# Side-chain swaps in a minibinder for a Nocardia transcriptional regulator

How should a binder cover a surface where oily side chains lie among charged and polar ones? Burying hydrocarbon is generally favorable, but a polar group stripped of water needs a new partner. A 68-residue minibinder faces this problem at a mostly helical site on its target, a helix-turn-helix transcriptional regulator from Nocardia. All structures and outcomes here are computed, not measured.

Target sequence: MDIMETSAADPGDNRDDDKDDAERRMDEAAHRLDLCLGEAIRILRVTRRWSQDELAARVRLSKKTIGRIEKGQTSMSTPQMFRIATALGVEVGDLVQRATDLQAEGFGG

Starting binder: MSKKEKKLNKIVIEAFEAKFRNGDKKESDKLLLKLDKKDLKKFLKNADLSDLLKFAVEFLYDQAIKKQ

The two are predicted to dock like this:
Amino acid sequence: MDIMETSAADPGDNRDDDKDDAERRMDEAAHRLDLCLGEAIRILRVTRRWSQDELAARVRLSKKTIGRIEKGQTSMSTPQMFRIATALGVEVGDLVQRATDLQAEGFGG
Amino acid sequence: MSKKEKKLNKIVIEAFEAKFRNGDKKESDKLLLKLDKKDLKKFLKNADLSDLLKFAVEFLYDQAIKKQ
């Protein structure tokens, strides 16, 4: 059976696409997590009056990488997340909690 | 993927989406509380997810359990 565009309102009608749609929704939610984690890190850094260079030096990453992390343009590895949390004086769980709070306030869309 | 793994995968995806796409903590907690911790850890070990996502899912699950 060919995939035929119909006048139906929903172009993704077939049930075989449920798996791919779920993966897309997971990818979108993961991106929101990255956005919210990045903002939580930025706020904590700014609260400590640190530049991106200063945070980068403390966690042995480049300023460019810190900038990308704060903008949600890259996912932190687990080691990076622990090193950043430690430098900021919080636990990783506190970072995740702050990200969930930011998401609840509407950050990341 | 086995039937058990498909069910776990669906619940994990829906719970994470409820939290981070929809902002619905109550629905996320409700879904996560359907999971057994050992089953979740086994599923996540083999899941094609970033380390960050795996950590976040376990964190949300642990938070949901602590509220019981």
């Amino acid at each position: 059976m060919d995939i035929m565009e119909t006048s139906a309102a929903d172009p993704g009608d077939n049930r075989d696409d449920d798996k791919d749609d779920a993966e897309r929704r997971m990818d979108e939610a993961a991106h929101r997590l990255d956005l919210c984690l990045g903002e939580a890190i930025r706020i904590l850094r700014v609260t400590r009056r640190w530049s991106q260079d200063e945070l980068a030096a403390r966690v042995r990453l480049s300023k460019k990488t810190i900038g990308r992390i704060e903008k949600g343009q890259t996912s932190m590895s687990t080691p990076q997340m622990f090193r950043i949390a430690t430098a900021l004086g919080v636990e990783v769980g506190d970072l995740v909690q702050r990200a969930t709070d930011l998401q609840a306030e509407g950050f990341g869309g | 993927m086995s039937k058990k793994e498909k069910k776990l995968n669906k619940i994990v995806i829906e719970a994470f989406e409820a939290k981070f796409r929809n902002g619905d903590k109550k629905e996320s907690d409700k879904l996560l509380l359907k999971l057994d911790k050992k089953d979740l850890k086994k599923f996540l070990k083999n899941a094609d997810l970033s380390d960050l996502l795996k950590f976040a899912v376990e964190f949300l699950y642990d938070q949901a359990i602590k509220k019981q």

Each candidate carries one swap in the binder and is compared with the parent, the best design so far.

## F16K

Can lysine replace phenylalanine on helix 1?

Result: Computed binding goes down, and the parent stays. F16 rests against target M26, A29, A30 and L33, whereas the candidate has no reliable pose. This nonpolar patch probably suits a charge poorly.

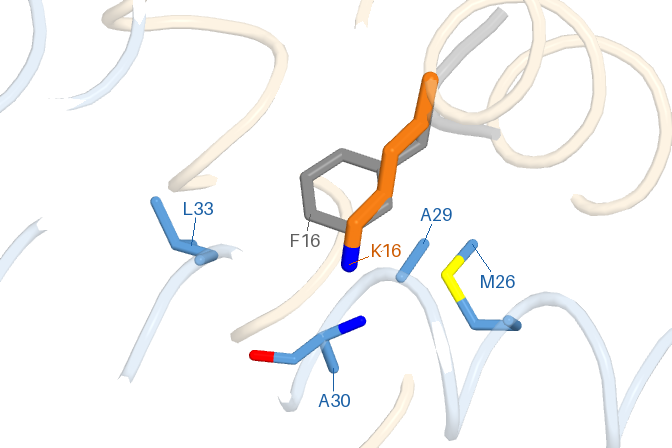
F16K overlaid on the parent's pose, with the old side chain gray, the new one orange, and target M26, A29, A30 and L33 blue. The close-ups each come from a single predicted structure, whose polar contacts are dashed; the text follows the consensus of the predictions, so the two can differ.

## E17L

What happens when a helix 1 glutamate becomes leucine?

Result: The candidate is inferior by the score and is dropped. E17 lies against target R25 and forms a salt bridge with it. The leucine variant cannot be placed with confidence, so the lost bridge need not be the cause.

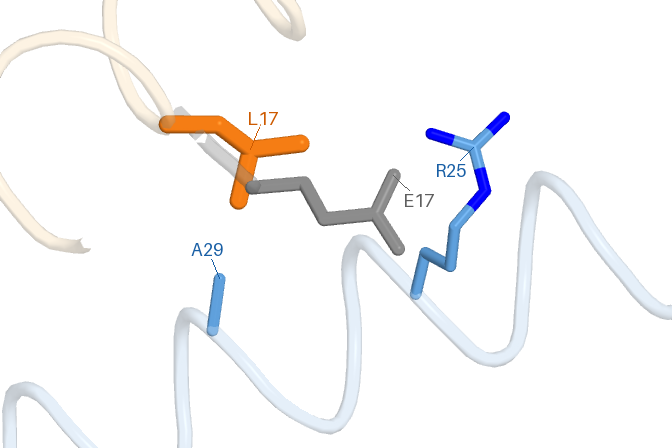
E17L beside target R25 and A29.

## D51L

Does helix 4 accept leucine in place of aspartate?

Result: The swap is predicted to destabilize the complex, so D51 remains. The aspartate only grazes target T78, and the candidate's placement is uncertain. So faint a contact does not explain the loss.

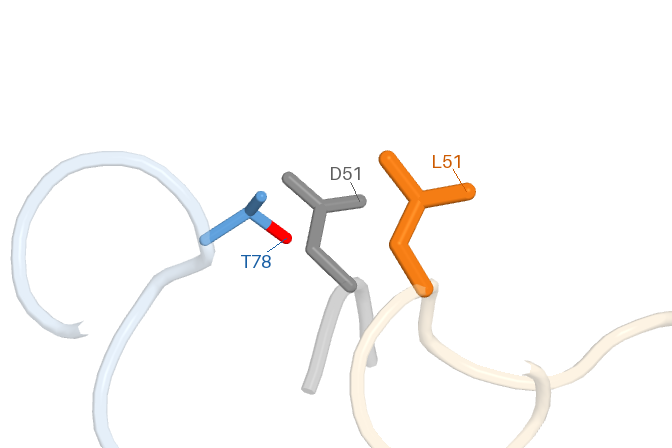
D51L beside target T78.

## F59T

How does threonine compare with phenylalanine at this helix 4 position?

Result: Computed binding goes down, leaving the parent in place. F59 covers target G93, V96 and Q97. A short, branched, polar side chain may fit poorly here, though there is no dependable pose to check.

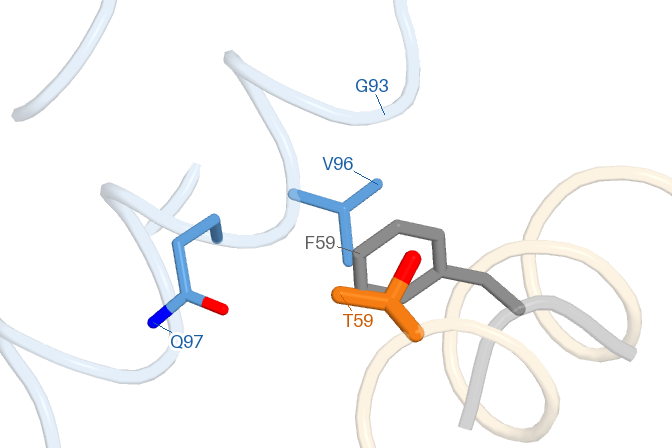
F59T with target G93, V96 and Q97.

## F20Q

Can glutamine stand in for a ring on helix 1?

Result: This candidate is inferior by the score and is set aside. F20 contacts target L33, T100 and Q103, while the variant has no convincing pose. A flexible amide probably cannot replace the ring's broad nonpolar face.

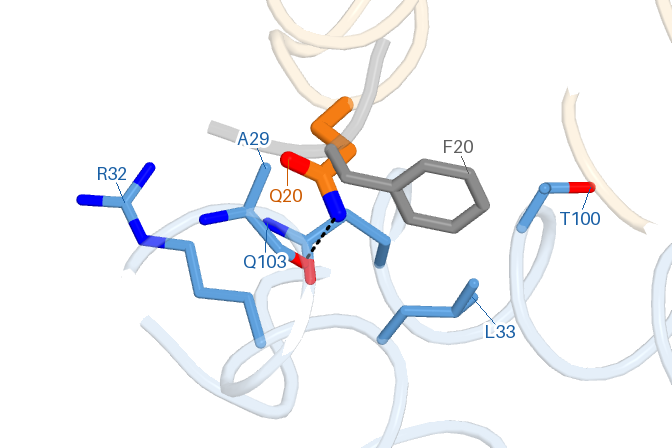
F20Q among target A29, R32, L33, T100 and Q103.

## L53T

What does a smaller, more polar residue do here on helix 4?

Result: Computed binding goes up, and L53T joins the parent. L53 sits against target A30, whereas T53 only brushes M26, A30 and L33. Less bulk may let the helices settle together, but the contacts offer no clear explanation.

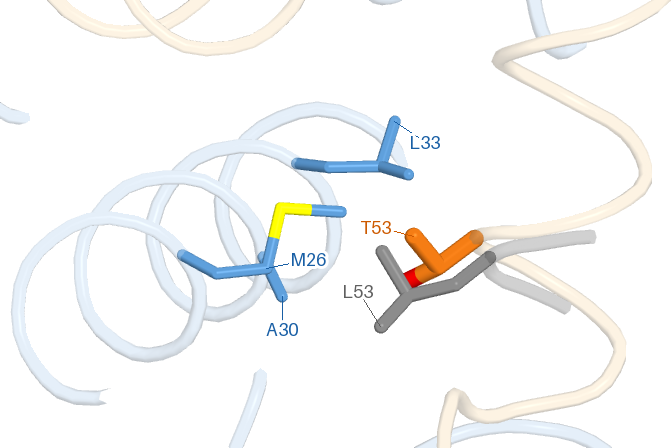
L53T near target M26, A30 and L33.

## L52T

What does the same swap do one residue earlier on helix 4?

Result: The candidate is far superior by the score and becomes the parent. L52 touches target L37 and M81. T52 keeps both, adds M76, and hydrogen-bonds to target D34 and S75. Threonine's methyl and hydroxyl plausibly suit this mixed surface, where a target helix meets a loop.

Elsewhere, binder K19 gains hydrogen bonds to target Q103, and binder R21 meets target R25. Binder I13 leaves target A22, and binder F20 loses a backbone hydrogen bond to Q103.

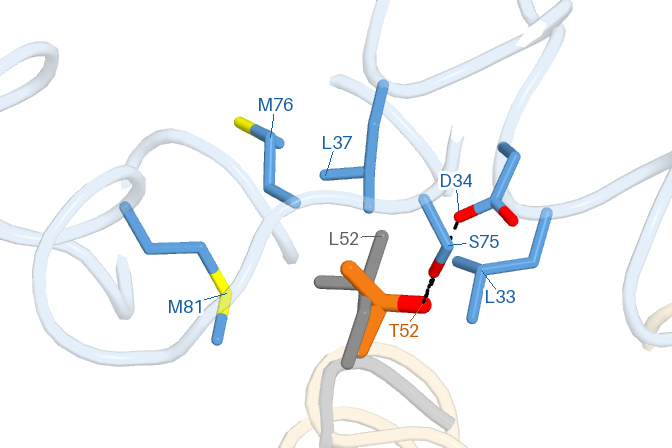
L52T among target L33, D34, L37, S75, M76 and M81.

## F59G

What follows from removing this helix 4 side chain altogether?

Result: The swap is predicted to stabilize the complex and is carried forward. F59 spans target G93, V96, Q97 and T100, while glycine scarcely reaches V96. Binder F20, R21 and L60 gain contacts with target R32, E28 and T100, respectively. Binder K19 loses its backbone hydrogen bond to target Q103, and binder T52 leaves target M81.

Glycine may allow a repositioning that threonine does not, although the two swaps are made in different parents.

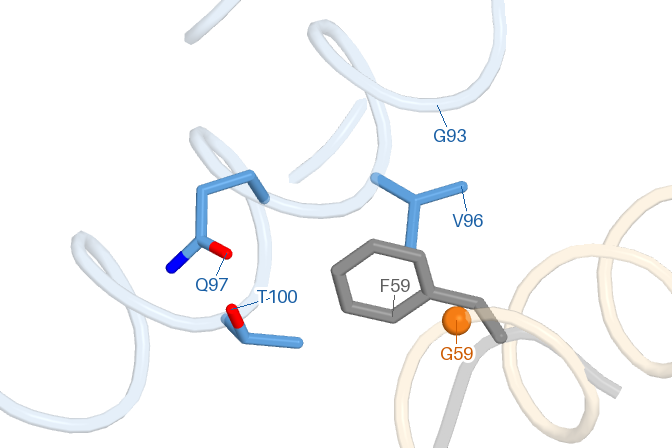
F59G with target G93, V96, Q97 and T100.

## F55S

Can serine take over from another helix 4 phenylalanine?

Result: Computed binding goes down sharply, so F55 stays. Its ring nestles among target T78, M81, F82 and V92, and the serine variant lacks a trustworthy pose. Serine is probably too small and polar for this largely hydrophobic pocket.

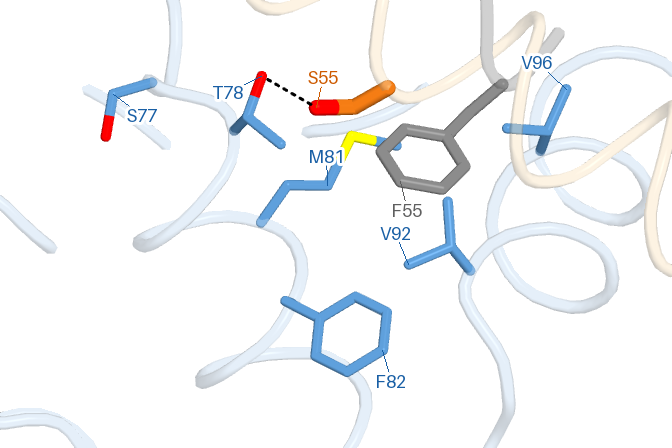
F55S among target S77, T78, M81, F82, V92 and V96.

## T52K

How does a positive charge fare at this helix 4 position?

Result: The candidate is far inferior by the score and is discarded. T52 hydrogen-bonds to target D34 and S75 while touching L37 and M76. Lysine could in principle pair with D34, but no reliable pose emerges, perhaps because it is too long.

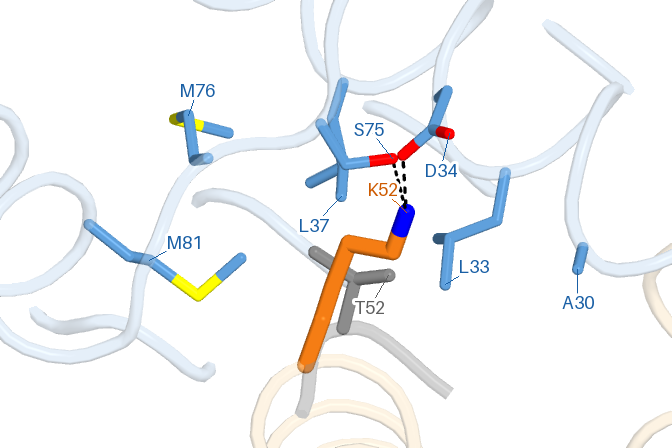
T52K among target A30, L33, D34, L37, S75, M76 and M81.

## E17T

What if the helix 1 glutamate becomes threonine?

Result: Computed binding is essentially unchanged, and the parent keeps E17. T17 still rests on target R25, but loses the salt bridge and a hydrogen bond to the target M26 backbone. Binder R21 also comes near the like-charged R25. The bridge thus seems dispensable, and leucine's poorer showing may reflect its shape or greasiness.

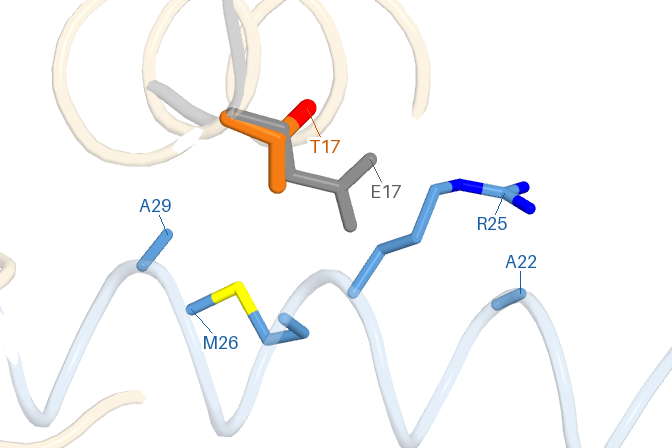
E17T near target A22, R25, M26 and A29.

## L49Y

What does tyrosine do in place of a loop leucine?

Result: The swap is predicted to destabilize the complex greatly and is not kept. L49 skims target M26, and Y49 makes fuller contact. However, binder F20, R21 and L60 lose target R32, A29 and T100, respectively, and R21 nears the positive target R25. The larger ring may push the binder out of alignment.

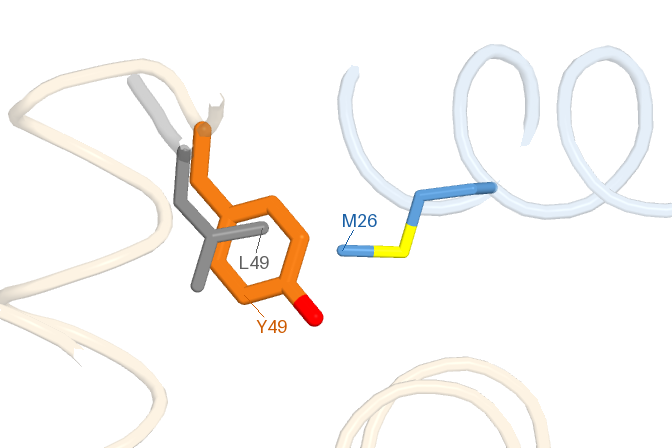
L49Y beside target M26.

## I13Y

Does an aromatic ring suit this helix 1 position?

Result: Computed binding goes down steeply, and I13 is retained. Both side chains touch target M26. Binder K19 and T52 regain the contacts lost with F59G, but binder F20 loses target R32 and T100. Binder R21 stops packing against target E28 and approaches the like charge of target R25. Extra bulk may displace helix 1.

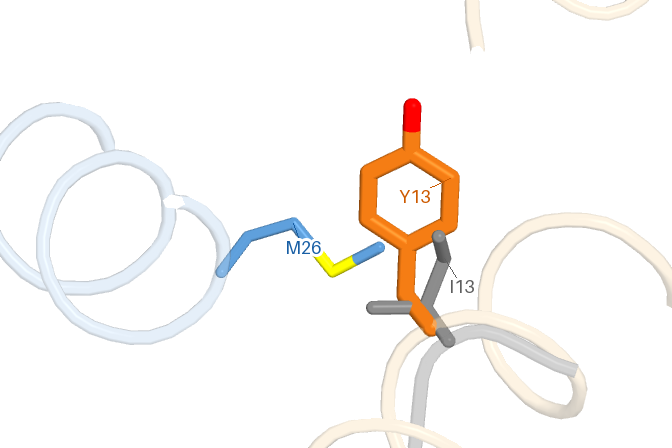
I13Y beside target M26.

## A56Q

What happens when a helix 4 alanine grows into glutamine?

Result: By the score, this candidate is far inferior, so the parent stands. The methyl of A56 meets target L33, and the variant cannot be positioned reliably. Glutamine probably crowds a tight nonpolar space.

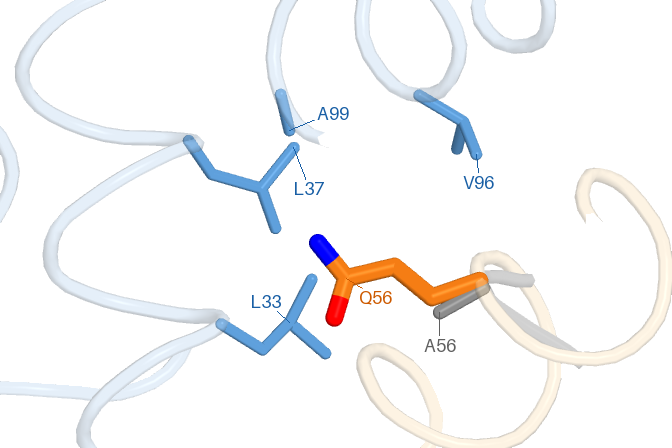
A56Q overlaid on the parent's pose, with target L33, L37, V96 and A99.

## F55L

Can leucine do the job of the ring on helix 4?

Result: Computed binding goes down by a wide margin, and F55 again stays. Leucine keeps target T78, M81 and V92 but misses F82. Binder F20 loses target R32 and T100, and binder L60 also loses T100, although binder R21 gains a backbone hydrogen bond to R32. Together with F55S, this suggests that the pocket needs size and shape as well as hydrophobicity.

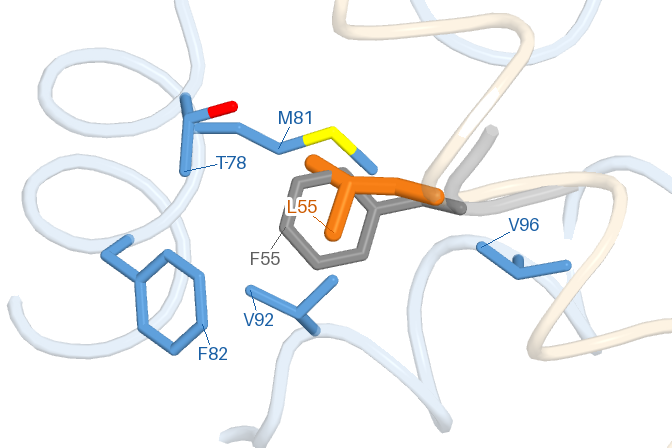
F55L among target T78, M81, F82, V92 and V96.

## D51Y

How does tyrosine compare with the helix 4 aspartate?

Result: The swap is predicted to destabilize the complex severely and is left out. In this parent, D51 lies against target S77 and T78, hydrogen-bonding to both the backbone and side chain of T78. The variant's pose is unresolved. Since leucine also fares poorly, a compact hydrogen-bond acceptor seems preferred.

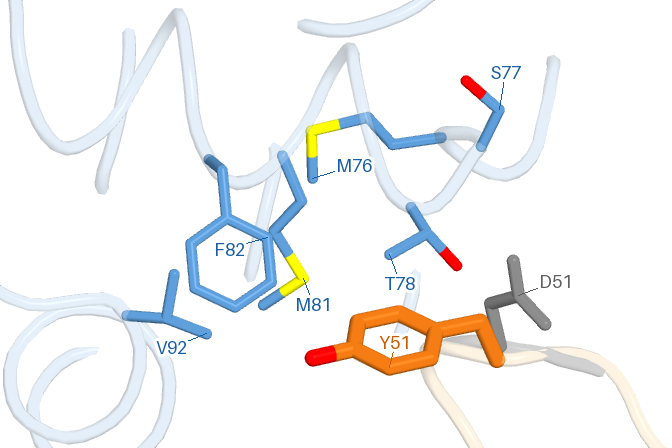
D51Y among target M76, S77, T78, M81, F82 and V92.

## L52T/L53T/F59G

The best design of the series carries L52T/L53T/F59G. It is far superior to the start by the score, and its interface is predicted with confidence.

Final binder: MSKKEKKLNKIVIEAFEAKFRNGDKKESDKLLLKLDKKDLKKFLKNADLSDTTKFAVEGLYDQAIKKQ

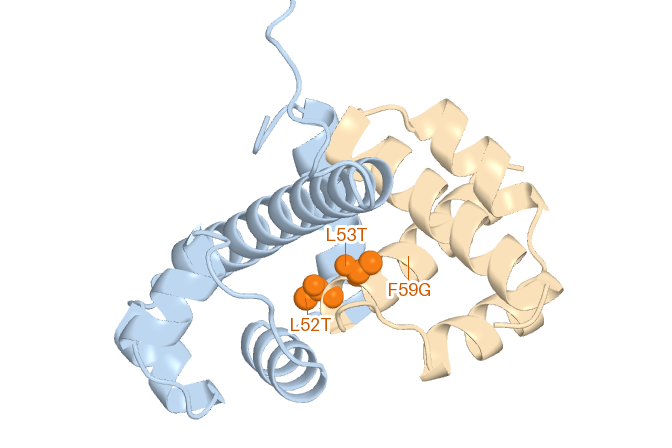
The final complex, with the target pale blue, the binder pale orange and the L52T/L53T/F59G positions as orange spheres.

## What this target wants from a binder

The predictions favor a nonpolar core on binder helices 1 and 4. F16 and F20 lie along the target helix bearing L33, a small A56 sits against that leucine, and an aromatic F55 reaches target M81, F82 and V92. Beside this core, they favor short polar side chains: binder T52 for target D34 and S75, and binder D51 for target T78.

On the binder, threonine is preferred to leucine at 53, glycine is the best residue tried at 59, and 17 accepts glutamate or threonine. The predictions argue against lysine at 16 or 52, leucine at 17 or 51, tyrosine at 13, 49 or 51, glutamine at 20 or 56, threonine at 59, and shrinking F55.